Researcher: The target is the putative acyl carrier protein IacP from Tautonia: MSDQDLLSSVSGAIRSCSEVARDLAIDPHSRLVEDLSLDSLDLVAVMMHLQDEHAIELDLDAVPGFEVVSDLMTELARQVRPRAA

The starting minibinder is: SIFLRADGLHKREDAARRARRPQPVNAILLAPDKNGNPIPPKRPPPLKATLQFLKDDIVLLSIKVGGEIPQGIFERTRDTDPKTGDPIFRRIN

Modelled complex:
């Protein structure tokens, strides 16, 4: 997936899970708490939405360390990549 | 706002409501559609969590995630999951 595709998917999930964030501008540097008003439970819901959308598993234990949208994009990118043997 | 379903809660809801204490559940979080209705996930990946009735229609959900415990307060809606009969709750905090 391109960076544009990752951002589109992550921002779509954020807008689906948060009424506050639905109408906000979202870019990779947007701060999850300070700019988008997402708390940890919101982020768990966002991760669940992405798992269902892409039919993958994401590392939910990484959520407390997420600060910006690109942290979500990085985790999504890691999990959608095929792993070479 | 997100929604909550606890898998199998329909079988023990009255007892859990009366107990007023944390109980283990498999939680499923749902996003709303454009009309505000909960969207059931295609692959419902349950989260091990606890659920506690604070009032007859208000529950506290707690999930362990990476050494943190995200929590949310949810209110029972009129909706139930059509496949399981489980009550649907909406986040209110």
């Amino acid at each position: 997936m391109s960076d544009q595709d990752l951002l589109s998917s992550v921002s779509g999930a954020i807008r689906s899970c948060s009424e506050v964030a639905r109408d906000l501008a979202i870019d990779p540097h947007s701060r999850l708490v300070e700019d988008l008003s997402l708390d940890s439970l919101d982020l768990v819901a966002v991760m669940m939405h992405l798992q269902d959308e892409h039919a993958i598993e994401l590392d939910l234990d990484a959520v407390p360390g997420f600060e910006v949208v690109s942290d979500l994009m990085t985790e999504l990118a890691r999990q959608v990549r095929p792993r070479a043997a | 706002s997100i929604f909550l379903r606890a898998d199998g809660l329909h079988k023990r809801e009255d007892a859990a409501r009366r107990a007023r204490r944390p109980q283990p559940v498999n939680a499923i979080l749902l996003a709303p559609d454009k009309n505000g209705n909960p969207i059931p996930p295609k692959r419902p990946p349950p989260l091990k969590a606890t659920l506690q009735f604070l009032k007859d229609d208000i529950v506290l959900l707690s999930i362990k995630v990476g050494g943190e415990i995200p929590q949310g307060i949810f209110e029972r809606t009129r909706d139930t999951d059509p496949k399981t009969g489980d009550p649907i709750f909406r986040r209110i905090n």

Modeller: All structures and binding effects here are computed predictions, not measurements.

Researcher: Where does the binder's Pro45→Arg variant land relative to the starting design?

Modeller: Above it, in the prediction. The loop proline rests against target Met48. Arginine instead hydrogen-bonds to the backbone of target Ile56 and forms a salt bridge with target Glu57, so its reach and polar tip probably suit that loop. This candidate becomes the reference on which further swaps are made.

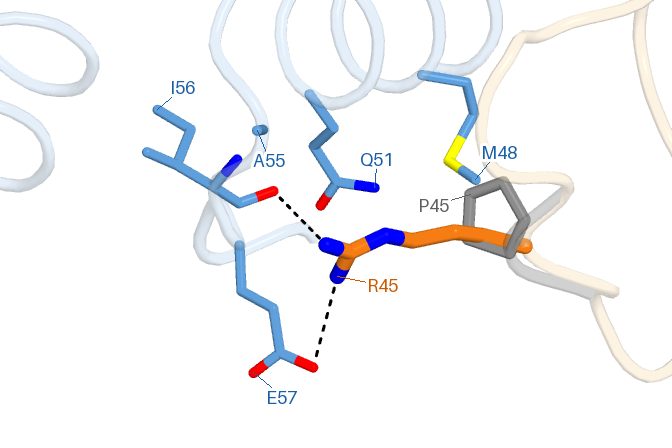
Pro45→Arg, with the old side chain gray, the new one orange, and target residues including Met48, Ile56 and Glu57 blue. Here and below, any dashes link polar atoms that lie close in one sampled model; the text counts only contacts that most of the models share.

Researcher: Should I expect Pro70→Ile to leave binding intact, or change it?

Modeller: Expect it intact. Both nonpolar side chains lie against target Ser40 and Leu41. Binder Arg45 trades its salt bridge for contact with target Gln51. The reference stays.

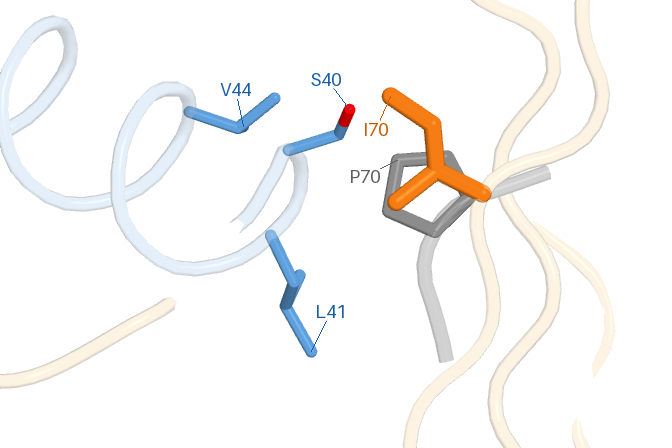
Pro70→Ile beside target Ser40, Leu41 and Val44.

Researcher: Does Glu68→Asp improve recognition of the target?

Modeller: No, predicted recognition is unaffected. Glutamate in this loop leans on target Pro64, while the shorter aspartate only grazes that residue and target Ser40. The original contact probably contributes little, and the swap is not kept.

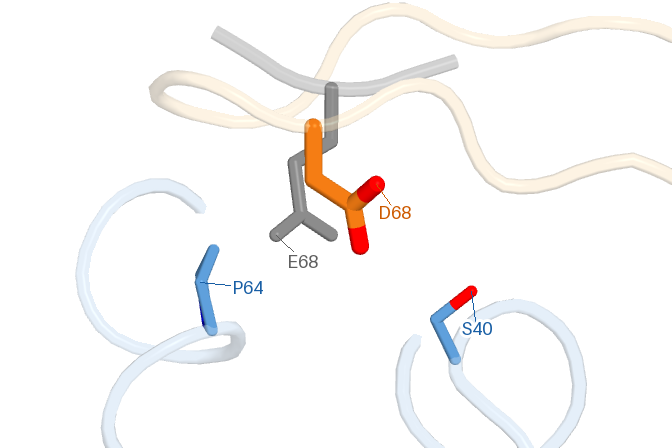
Glu68→Asp near target Ser40 and Pro64.

Researcher: With Arg43→Asn and Pro82→Lys together, would binding suffer?

Modeller: No, it is predicted to hold steady. Asparagine gives up contact with target Ala55 but keeps the hydrogen bond to target Asp52, which comes from the binder's backbone. Binder loop position 82 has no lasting target contact with either side chain. Neither swap carries forward.

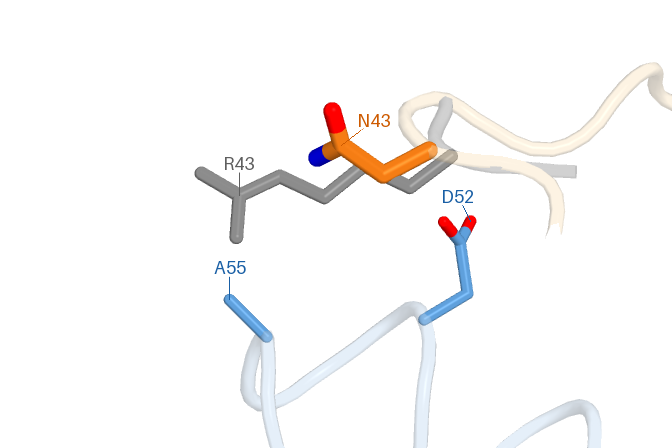
Arg43→Asn with target Asp52 and Ala55.

Researcher: Is Ser1→His favourable or unfavourable for binding?

Modeller: Neither; it looks neutral in the model. Both residues sit against target Glu19, and the larger ring finds no new partner. Serine stays.

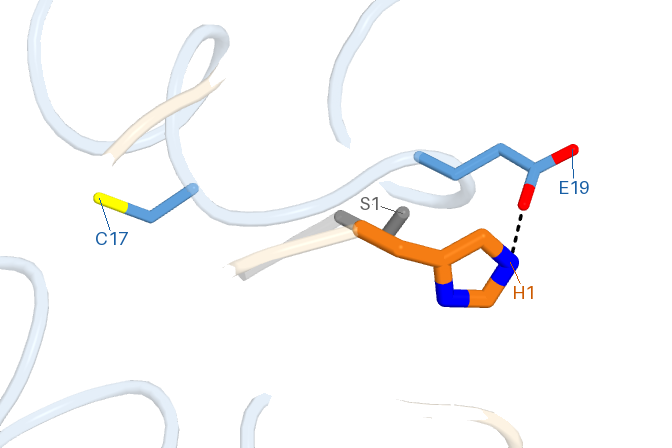
Ser1→His beside target Cys17 and Glu19.

Researcher: Is the Gln71→Trp candidate predicted to bind more strongly?

Modeller: No, it appears comparable. This strand position only brushes target Leu41, even as tryptophan, so the added hydrophobic surface seems unused. Binder Arg45 loses its salt bridge, and the reference is unchanged.

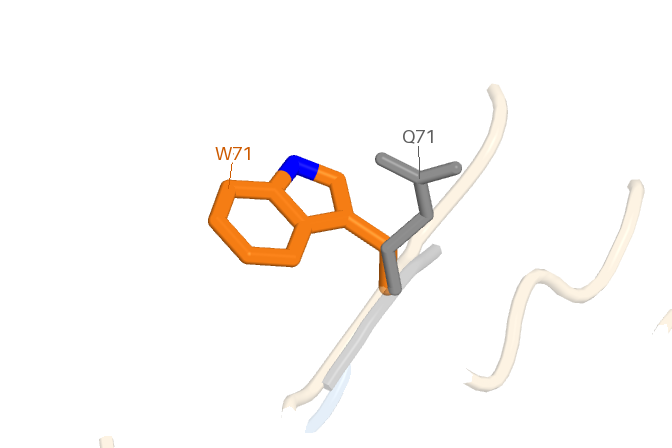
Gln71→Trp, with no target residue near enough to be drawn.

Researcher: Where does Pro32→Ala with Glu68→Phe land relative to the reference?

Modeller: Above it, as modelled. Binder Pro32 rests on target Ser16, whereas alanine forms a hydrogen bond with it, backbone to backbone. Removing proline frees an amide hydrogen and loosens the loop, which may allow this. Where glutamate meets only target Pro64, phenylalanine also covers target Ser40, Val44 and Val63, a largely nonpolar patch that should suit an aromatic ring.

Binder Pro41 slips away from target Asp52, and binder Gly66 loses its hydrogen bond to target Asp61. Both swaps join Arg45 in the new reference, though neither can be credited alone.

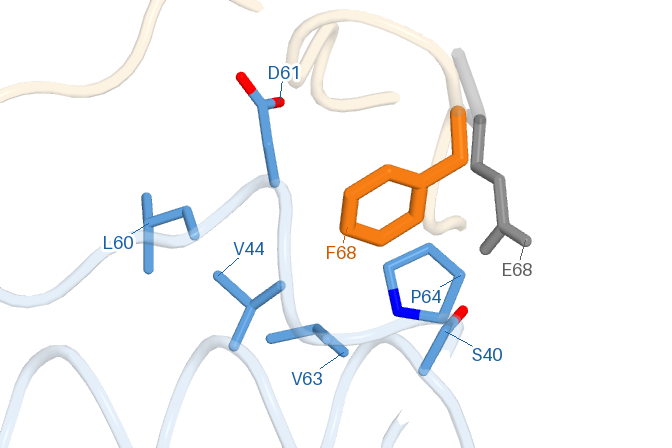
Glu68→Phe among target residues including Ser40, Val44, Val63 and Pro64.

Researcher: Should I expect Ser1→Ala to preserve binding, or change it?

Modeller: Predicted binding is preserved. Removing the hydroxyl costs a hydrogen bond to target Glu19, although alanine still touches that residue. The bond seems dispensable, perhaps because water competes for it at the chain's end. The reference keeps serine.

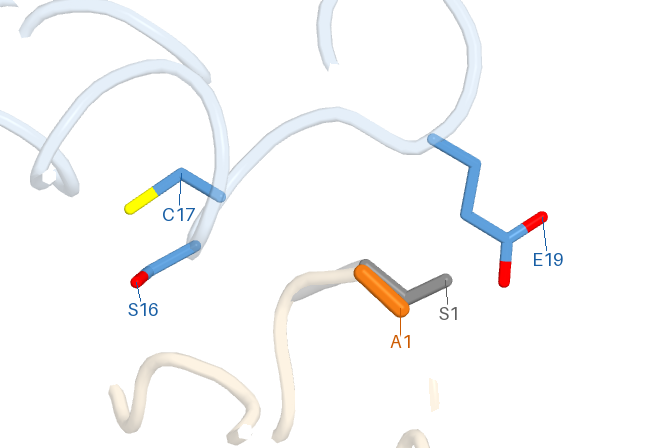
Ser1→Ala with target Ser16, Cys17 and Glu19.

Researcher: Do Pro41→Arg and Leu47→Val together improve recognition?

Modeller: No, predicted recognition worsens. Proline only skims target Asp52, while arginine lies against it and target His49. On the binder's strand, valine touches target Met48, as leucine does. Contacts are also gained elsewhere, so they don't explain the decline. The shorter valine might fit less snugly, but neither swap is isolated, and both are dropped.

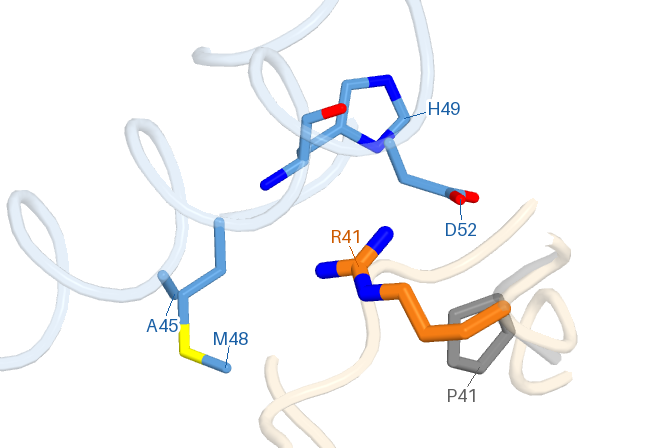
Pro41→Arg near target Ala45, Met48, His49 and Asp52.

Researcher: If Arg45→Ser and Leu47→Tyr were made, would binding suffer?

Modeller: Yes, it is predicted to suffer. Serine loses arginine's hydrogen bond to the backbone of target Ile56 and finds no stable partner. Tyrosine retains leucine's contact with target Met48 and adds target Leu60, while binder Phe68 parts from target Ser40. Lost reach at binder position 45, extra bulk at 47, or both could be responsible. The reference stands.

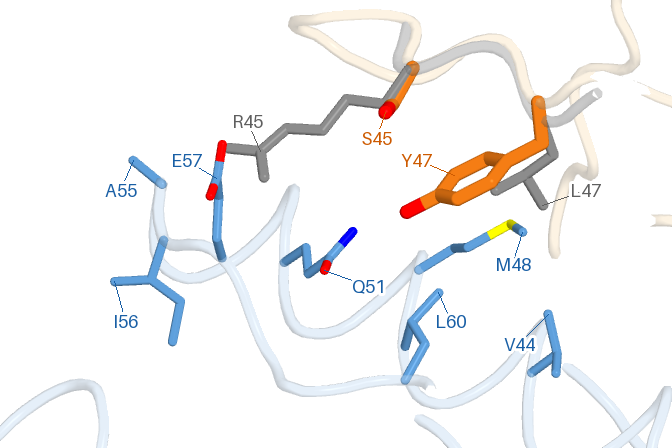
Arg45→Ser and Leu47→Tyr with target residues including Met48, Ile56, Glu57 and Leu60.

Researcher: Is Arg43→Val favourable or unfavourable?

Modeller: Neither; the prediction is neutral. In this reference, arginine touches target Ala55 and engages target Asp52 through a salt bridge and hydrogen bonds. Valine keeps only the bond from its own backbone, suggesting that the side chain matters little here. The swap is not adopted.

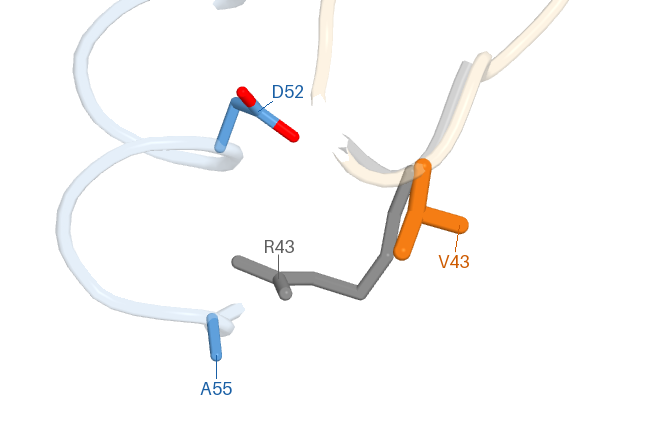
Arg43→Val beside target Asp52 and Ala55.

Researcher: Is the candidate with Pro41→Tyr and Arg45→Lys predicted to bind more strongly?

Modeller: No, it appears comparable. Tyrosine settles against target His49 and Asp52, where proline makes only glancing contact, and binder Arg43 loses its salt bridge. Lysine replaces the hydrogen bond to target Ile56 with a salt bridge to target Glu57, so another long, positive side chain may serve there. Neither swap is kept.

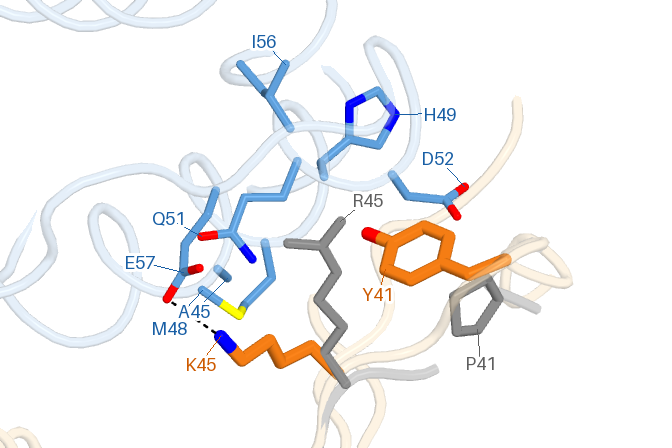
Pro41→Tyr and Arg45→Lys with target residues including His49, Asp52, Ile56 and Glu57.

Researcher: Where does Arg43→Gln with Phe68→Ile land against the reference?

Modeller: On par, by prediction. Glutamine loses arginine's side-chain contacts but keeps the backbone hydrogen bond to target Asp52. Isoleucine reaches only Pro64 of the target patch that phenylalanine covers, while binder Gly66 regains its bond to target Asp61, possibly compensating. The ring therefore seems replaceable, though the reference retains it.

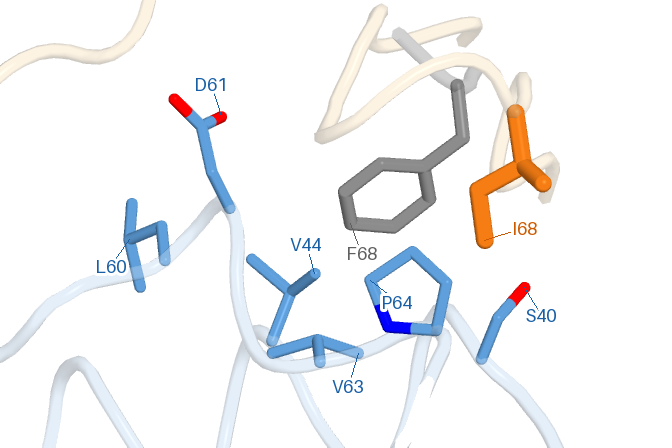
Phe68→Ile among target residues including Ser40, Val44, Asp61 and Pro64.

Researcher: Should Pro70→Ser leave binding intact, or change it?

Modeller: The model leaves it intact. Serine keeps proline's contacts with target Ser40 and Leu41 and adds a hydrogen bond to the former. That bond may merely repay the cost of taking a hydroxyl out of water. Proline stays.

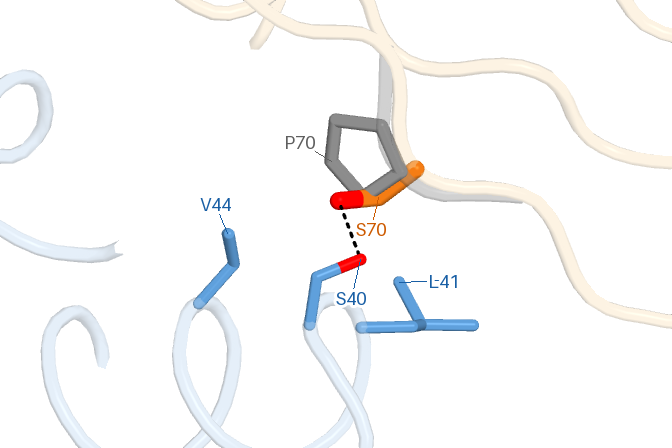
Pro70→Ser beside target Ser40, Leu41 and Val44.

Researcher: Does Ala31→Gly confer better recognition?

Modeller: No, computed recognition is unaffected. Alanine nestles against target Ser16 and His49, while glycine only skims target Ser16 and Cys17. Binder Ser1 and Ala32 gain backbone hydrogen bonds to target Ser16, which may offset the missing methyl group. The reference keeps alanine.

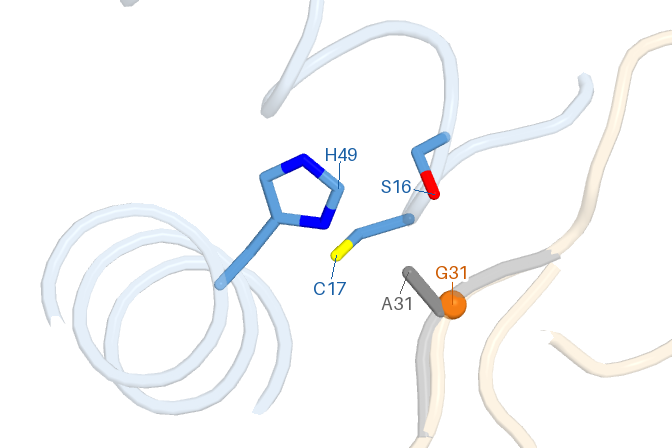
Ala31→Gly near target Ser16, Cys17 and His49.

Researcher: Would binding suffer with Ile2→Thr and Gln71→Met?

Modeller: No, it is expected to hold steady. Isoleucine, on the binder's first strand, contacts target Cys17, Leu41, Asp42 and Ala45. The smaller, polar threonine keeps the last of these and hydrogen-bonds to the backbone of target Cys17, perhaps an even trade. Methionine, like glutamine, scarcely reaches target Leu41. Binder Arg45 exchanges its bond to target Ile56 for contact with target Glu57. Neither swap carries forward.

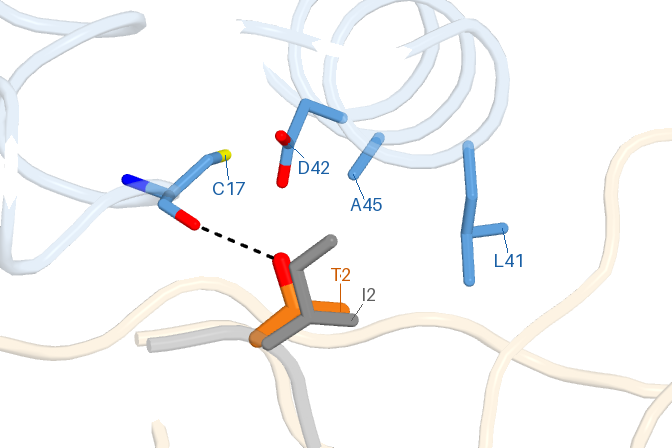
Ile2→Thr with target Cys17, Leu41, Asp42 and Ala45.

Researcher: Which design is best overall?

Modeller: The one carrying Pro32→Ala, Pro45→Arg and Glu68→Phe. It is predicted to bind far better than the start, with a confidently modelled interface: SIFLRADGLHKREDAARRARRPQPVNAILLAADKNGNPIPPKRPRPLKATLQFLKDDIVLLSIKVGGFIPQGIFERTRDTDPKTGDPIFRRIN

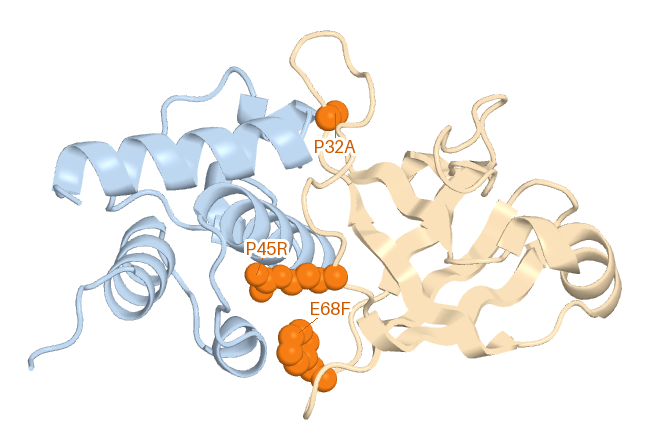
The final complex, with the target pale blue, the binder pale orange and the changed side chains as orange spheres.

Researcher: What does this target want from a binder?

Modeller: The predictions favour a long, positive side chain at binder position 45, reaching target Ile56 or Glu57. They also favour binder Ala32, backbone-bonded to target Ser16, together with a hydrophobic residue at binder position 68 beside target Pro64.

Around these, binder Ile2, Leu29, Leu47, Val65 and Phe74 cover the nonpolar target residues Leu41, Ala45, Met48 and Leu60. Binder Arg91 pairs with target Asp39 and Asp42, and the binder's backbone at 42 and 43 bonds to target Asp52. Most of these positions are never swapped, so their importance is inferred from contacts.

Binder positions 1, 43, 70 and 71 tolerate varied side chains without predicted gain. The combinations to avoid are Pro41→Arg with Leu47→Val, and Arg45→Ser with Leu47→Tyr. Both replace binder Leu47, so the cautious choice is to keep leucine against target Met48.